User: How can a nanobody grip a surface where exposed aromatic and aliphatic side chains lie among charged ones? The target is a bacterial DUF3859 domain-containing protein, and numbering is sequential along each chain.

Target: MAKAKAQVEIKSYGIYNLWDKDDKKLPKVQKFTSQVPAEVDIEFGFIVNIKKAKGQKIRYCVYHPNIPDKKGNVMPPFDGEEYIRNNNWDFYLGDTIWLPIEDKVGEWRMTIEIDGVEIASKTFDVNLPELDGEIGFWKRRGF

Starting nanobody: QVQLQESGGGLVQPGGSLRLSCAASGTSVEDSSLGWYRQAPGKERELVASIDAQGIAHYAESVEGRFTISRDNVKNTLYLQMNSLKPEDTAMYYCRDYPRRSWGQGTQVTVSS

Computed backbone of the complex, before any changes:
């Protein structure tokens, strides 16, 4: 017998408020966009709704634009796993821009899989802001 | 599982010093990008200092020259040395592991005359 298939919908994407992974509440979307300014503390990602999949496990990956490790080698994608808690489950996958800015510029692809099958993905372009954007951002936040 | 535990906060007079500690487990401070944030009542969290995997530190303009971020790879602990403290530095201080998006529980710093 075939199991009921998971039903997946992207509910929001783009720029979110700064978020604590251990907070029980999801972050609040601030702007729907795939164009992300390369500024410190910009939180970006997407919220997916997954139905009819309680007890299954997601694997998520964040493919970053060549962020180096201590030795200067490109780090592997950032990844993790979560069990689906109920049959109408919302999950946020995202990241925050941190220093140095330049190695965060580029394409970020975020994926969610169940049993090795991709069920959702979103791609963001992280770009340097206008000429004085980085400096302006830091001045507004006290940097 | 990444866990971060802050300590070292307290009540201090203006001009005093404190050293905050963030003990980490489930991640290595040696190879990670880490930061200190603070949040005063009614305000958003703001970045105070960060250190990348290469050991390069960055500071908020308001604390530069007064605060020093560092790590001890043996103890797997991130530090924030805070000197010349001002009443404006009063806040809950949090450490953060950027790649794993983990926060600590916070430690209170109160600077009061």

Expert: It has to cover the greasy patches while leaving nearby charges paired or wet. All structures and binding outcomes here are computed predictions, with no measurements behind them.

User: Is leucine in place of Ser50 in CDR2, with tyrosine in place of Ser102 in CDR3, predicted to make the binder stick better? The serines only graze target Leu99 and Lys21, respectively.

Expert: No, predicted binding is worse, so the starting nanobody remains the working design. No reliable pose emerges, which leaves crowding by the larger side chains a guess.

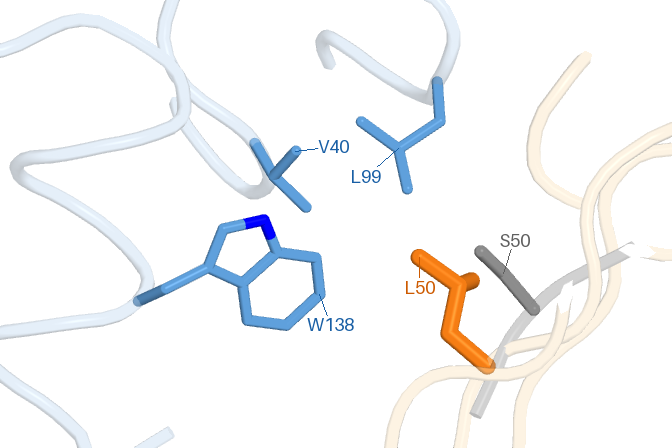
Leucine in place of Ser50, with the old side chain gray, the new one orange, and target Val40, Leu99 and Trp138 blue. The close-ups each come from a single predicted structure, whose polar contacts are dashed; some don't hold up in repeat predictions, and the text doesn't count them.

User: Do aspartate in place of Ser32 and proline in place of Ser33 in CDR1, plus leucine in place of Gln54 in CDR2, improve modelled complementarity? Ser32 has no stable contact, Ser33 touches and hydrogen-bonds to target Trp98, and Gln54 bonds to target Asp69's backbone.

Expert: No, predicted binding is about unchanged, and the edits are dropped. Asp32 grazes target Met75, Pro33 meets target Trp98, and Leu54 meets target Lys70. The new packing may offset the lost hydrogen bonds.

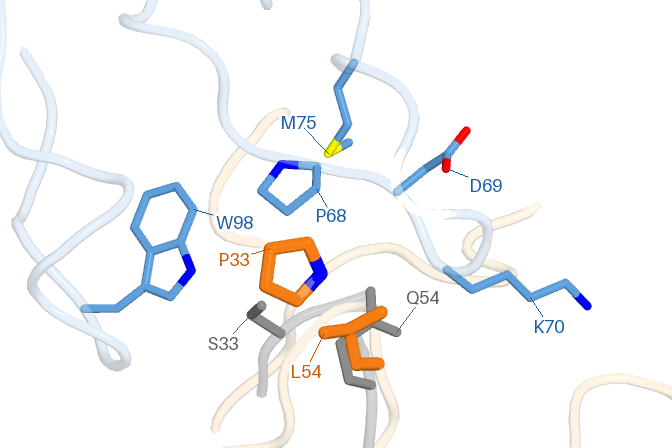
Leucine in place of Gln54 and proline in place of Ser33, with target Asp69, Lys70 and Trp98.

User: Does a candidate with glutamine in place of Asp31 in CDR1 and aspartate in place of Arg100 in CDR3 retain less predicted affinity than the working design? Asp31 rests against target Lys70, and Arg100 brushes target Lys21.

Expert: Yes, it retains less. Its placement is uncertain, so contacts cannot explain the loss.

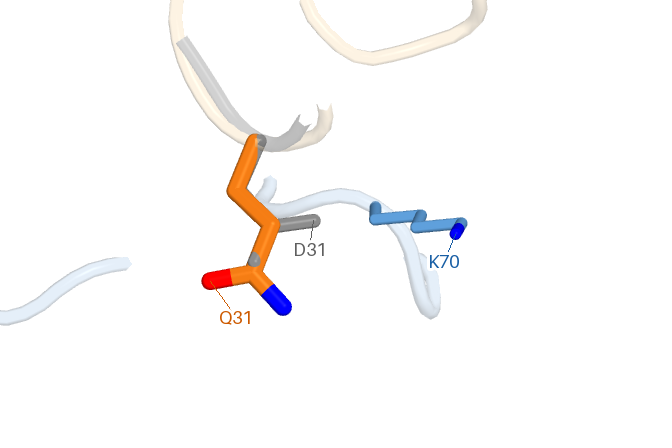
Glutamine in place of Asp31, laid onto the working design's pose, with target Lys70.

User: In CDR3, Tyr98 lies against target Trp98, while Arg101 touches target Trp19, Gly94 and Asp95 and forms a salt bridge with target Glu43. Should isoleucine in place of Tyr98 and phenylalanine in place of Arg101 tighten predicted binding?

Expert: No, it weakens, and no convincing pose appears. Losing either the aromatic contact or the charge pair could contribute.

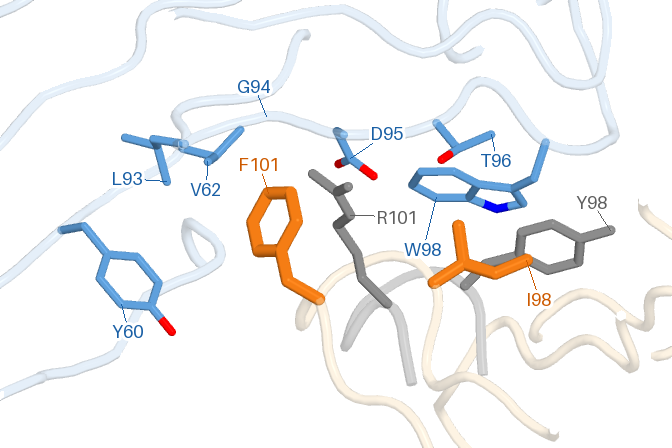
Phenylalanine in place of Arg101 and isoleucine in place of Tyr98, with target Gly94, Asp95 and Trp98.

User: Do phenylalanine in place of Asp31 and phenylalanine in place of Tyr59 improve the modelled fit? Asp31 touches target Lys70, while Tyr59 in CDR2 has no consistent partner.

Expert: No, predicted binding worsens. Without a dependable pose, the cause stays open.

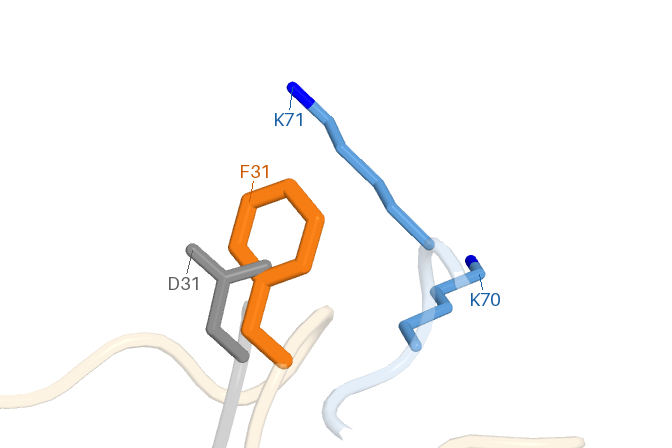
Phenylalanine in place of Asp31, with target Lys70 and Lys71.

User: Does arginine in place of Ala53, with tyrosine in place of His58, leave less predicted affinity? In CDR2, Ala53 grazes target Lys70 and His58 rests on target Leu99.

Expert: No, it holds far more, and this becomes the working design. Arg53 lies against target Asp69, Lys70 and Met75, while Tyr58 covers target Leu99, Pro100 and Arg140. Broader packing on both patches probably helps, though neither edit can take sole credit.

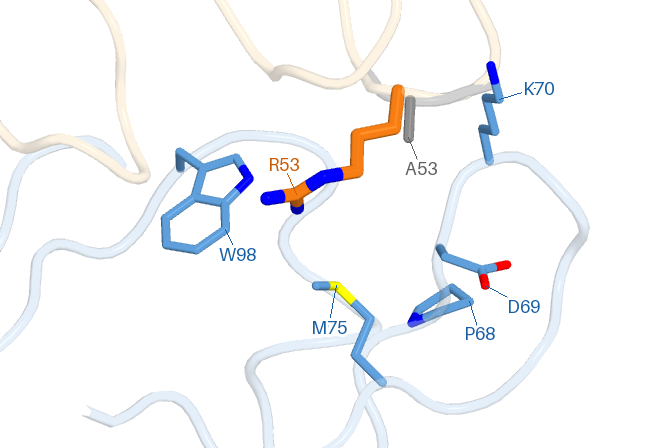
Arginine in place of Ala53, with target Asp69, Lys70 and Met75.

User: Is lysine in place of both Tyr58 and Arg101 expected to strengthen binding? Tyr58 covers that leucine-proline patch, and Arg101 bonds to target Lys21, Glu43, Gly94 and Thr96.

Expert: No, predicted binding is far worse. Lys58 keeps only target Leu99, and Lys101 touches target Lys21 and pairs with target Asp95 instead of Glu43. Lysine presumably reproduces neither the ring's broad face nor arginine's spread of hydrogen bonds.

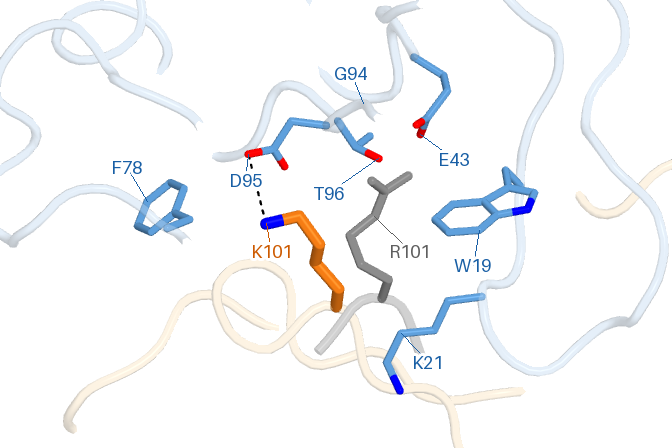
Lysine in place of Arg101, with target Lys21, Glu43 and Asp95.

User: Do serine in place of Arg53 and methionine in place of Tyr58 improve modelled complementarity? The old residues cover the patches around target Met75 and Leu99.

Expert: No, predicted binding worsens greatly, with no trustworthy pose. Reduced coverage of those patches is a plausible cause.

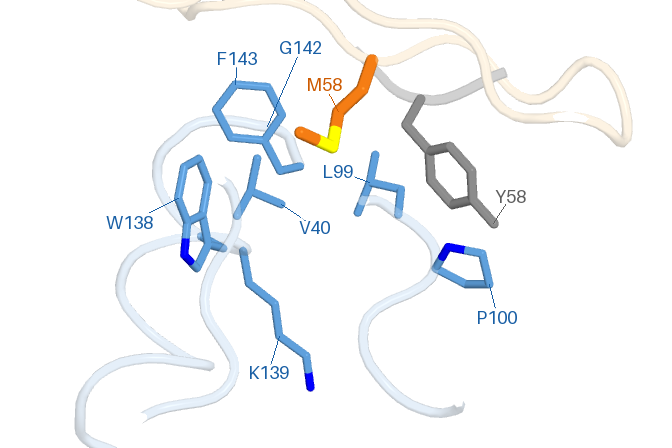
Methionine in place of Tyr58, with target Leu99, Pro100 and Trp138.

User: Does a candidate with arginine in place of Tyr58 and methionine in place of Arg101 retain less predicted affinity? Their present partners include target Pro100 and Glu43, respectively.

Expert: Yes, far less, and the pose changes. Arg58 touches target Val40 and pairs with target Asp41, while Met101 meets target Leu18, Pro27 and Tyr92. These contacts apparently cannot replace the original arrangement.

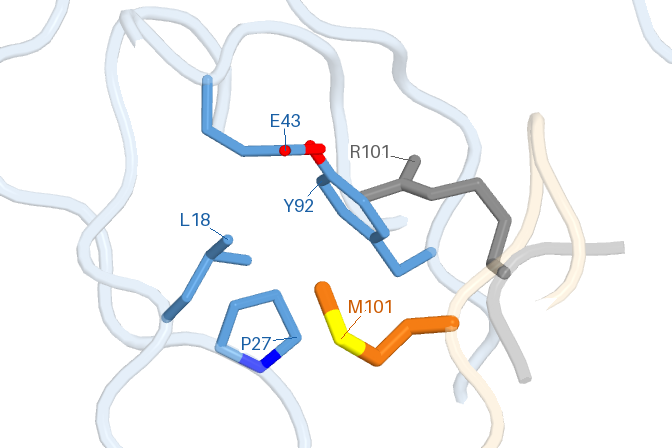
Methionine in place of Arg101, with the old binder laid onto the new pose and target Leu18, Pro27 and Tyr92.

User: In CDR2, Ile56 touches target Arg140, and Ala57 shares a backbone hydrogen bond with target Arg141. Are threonine in place of Ile56 and proline in place of Ala57 predicted to make the binder stick better?

Expert: No, predicted binding stays roughly level, and the working design stands. Both contacts vanish, suggesting that they are dispensable in this setting.

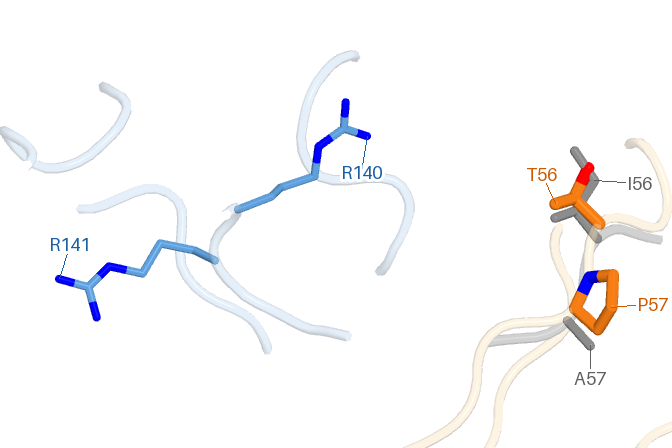
Proline in place of Ala57 and threonine in place of Ile56, with target Arg140 and Arg141.

User: Do asparagine in place of Asp31 and leucine in place of Ser50 improve the modelled fit? Asp31 now forms a salt bridge with target Lys70, and Ser50 skims target Leu99.

Expert: No, predicted binding is far worse, and the pose is unresolved. Asparagine removes a charge, but Leu50 also appears in an earlier losing pair, so its bulk may be at fault.

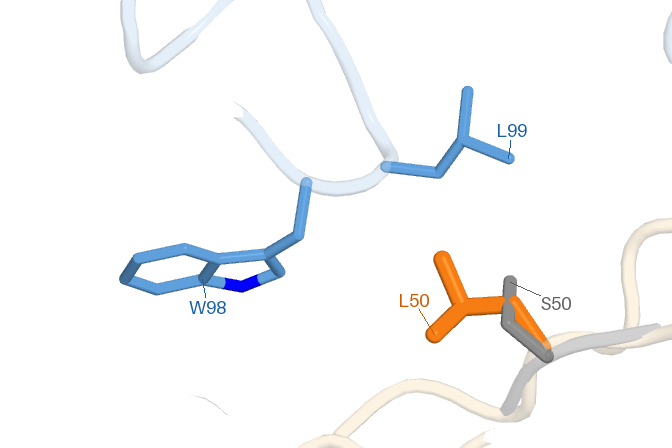
Leucine in place of Ser50, laid onto the working design's pose, with target Trp98 and Leu99.

User: Does leucine in place of Gln54, with proline in place of Ala57, leave less predicted affinity? The old residues hydrogen-bond to the backbone of target Asp69 and Arg141, respectively.

Expert: Yes, far less. Leu54 touches target Lys70, Pro57 has no lasting contact, and binder Arg53 and Tyr58 lose some packing. Each edit is tolerated in another combination, so losing both hydrogen bonds together may loosen CDR2.

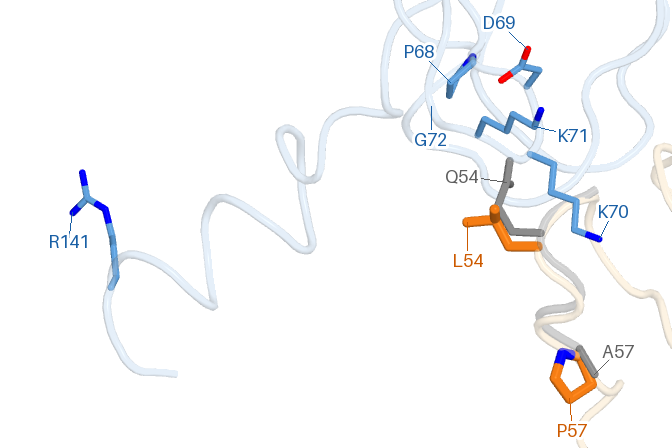
Leucine in place of Gln54 and proline in place of Ala57, with target Asp69, Lys70 and Arg141.

User: Are tyrosine in place of Asp31 and valine in place of Arg53 expected to tighten binding? Asp31 pairs with target Lys70, and Arg53 touches target Asp69, Lys70 and Met75.

Expert: Yes, predicted binding improves, and both edits enter the working design. Tyr31 lies against target Lys70, and Val53 keeps target Asp69 and Lys70. Packing along lysine's hydrocarbon stem, or removing a positive charge beside it, may outweigh the lost salt bridge.

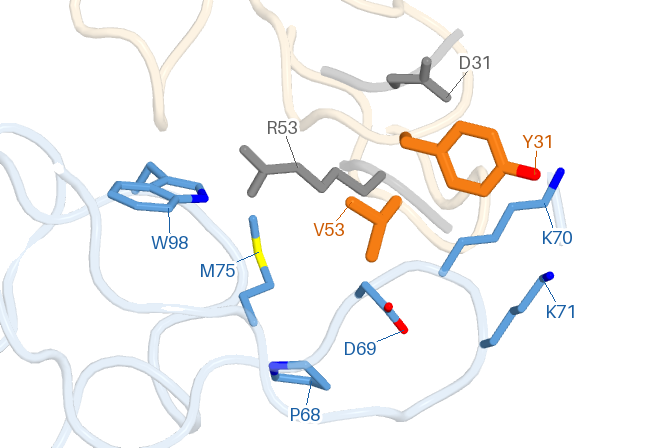
Valine in place of Arg53 and tyrosine in place of Asp31, with target Asp69, Lys70 and Met75.

User: Do proline in place of Ser33, aspartate in place of Gly55 and arginine in place of Pro99 improve modelled complementarity? Ser33 touches target Trp98, Gly55 in CDR2 has no regular partner, and Pro99 in CDR3 touches target Phe78 and Trp98.

Expert: Yes, predicted binding improves, and all three carry forward. Pro33 stays against target Trp98, and Asp55 grazes target Lys70. Arg99 keeps the aromatic contacts and adds a salt bridge to target Asp95, a plausible but unisolated source of the gain.

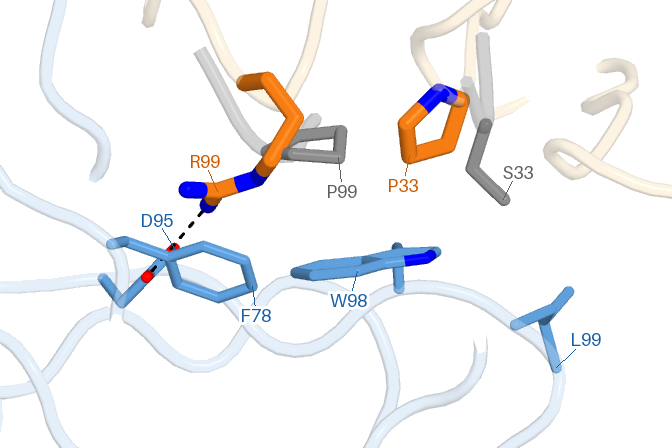
Arginine in place of Pro99 and proline in place of Ser33, with target Phe78, Asp95 and Trp98.

User: Does a candidate with serine in place of Tyr59 and alanine in place of Arg101 retain less predicted affinity? Tyr59 now contacts target Lys139 and Arg141, and Arg101 holds its network around target Glu43.

Expert: No, it retains about the same, and the working design stays. Ser59 loses contact, while Ala101 keeps target Trp19 and a backbone bond to target Lys21. Binder Arg96 switches its salt bridge from target Asp41 to Glu43, which may compensate.

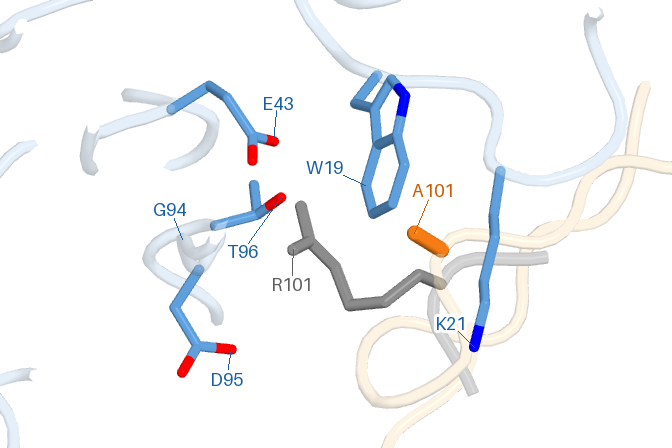
Alanine in place of Arg101, with target Trp19, Lys21 and Glu43.

User: Are leucine in place of Pro33 and glutamate in place of Asp52 predicted to make the binder stick better? Pro33 rests on target Trp98, and Asp52 in CDR2 on target Pro100.

Expert: No, predicted binding is worse. Leu33 still meets target Trp98, but Glu52 only brushes target Leu99 and Pro100, and binder Glu30 loses its salt bridge to target Lys70. Longer side chains may fit poorly here.

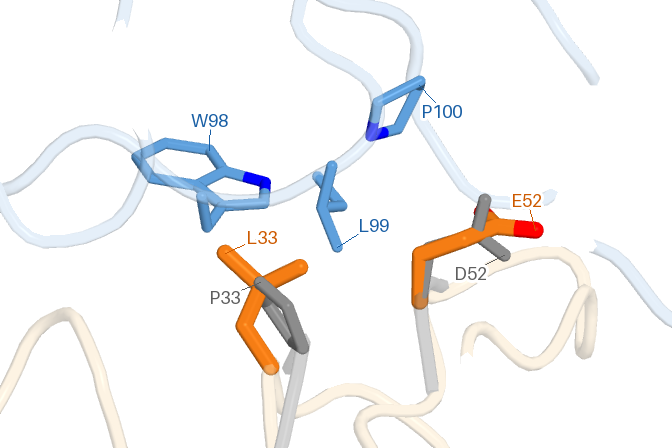
Glutamate in place of Asp52 and leucine in place of Pro33, with target Trp98, Leu99 and Pro100.

User: Which design is best overall, and what does this target want?

Expert: The working design carrying Tyr31, Pro33, Val53, Asp55, Tyr58 and Arg99 is predicted to bind far better than the start, with a confidently modelled interface.

Final nanobody: QVQLQESGGGLVQPGGSLRLSCAASGTSVEYSPLGWYRQAPGKERELVASIDVQDIAYYAESVEGRFTISRDNVKNTLYLQMNSLKPEDTAMYYCRDYRRRSWGQGTQVTVSS

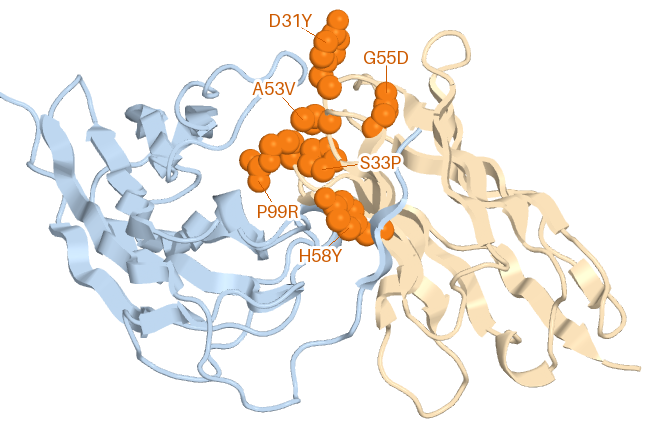
The whole final complex, with the target pale blue, the binder pale orange and side chains that differ from the start as orange spheres.

The predictions favor broad packing bordered by paired charges, though every edit comes in combination. They favor binder Tyr58 over target Leu99, Pro100 and Arg140, and Tyr98 with a compact residue 33 against target Trp98. Around target Lys70, they favor binder Glu30 for charge, Tyr31 and Val53 for packing, and Gln54 for a hydrogen bond to the backbone.

Binder Arg96, Arg99 and Arg101 meet target Asp41, Asp95 and Glu43, respectively, although Arg101 appears replaceable when Arg96 takes over its partner. Framework Tyr37 and Trp103 extend the interface to target Asp41 and Leu18.

The predictions disfavor combinations that replace Tyr58 with a flexible chain, put leucine at binder position 50, enlarge positions 33 and 52 together, or remove the hydrogen bonds at positions 54 and 57 at once.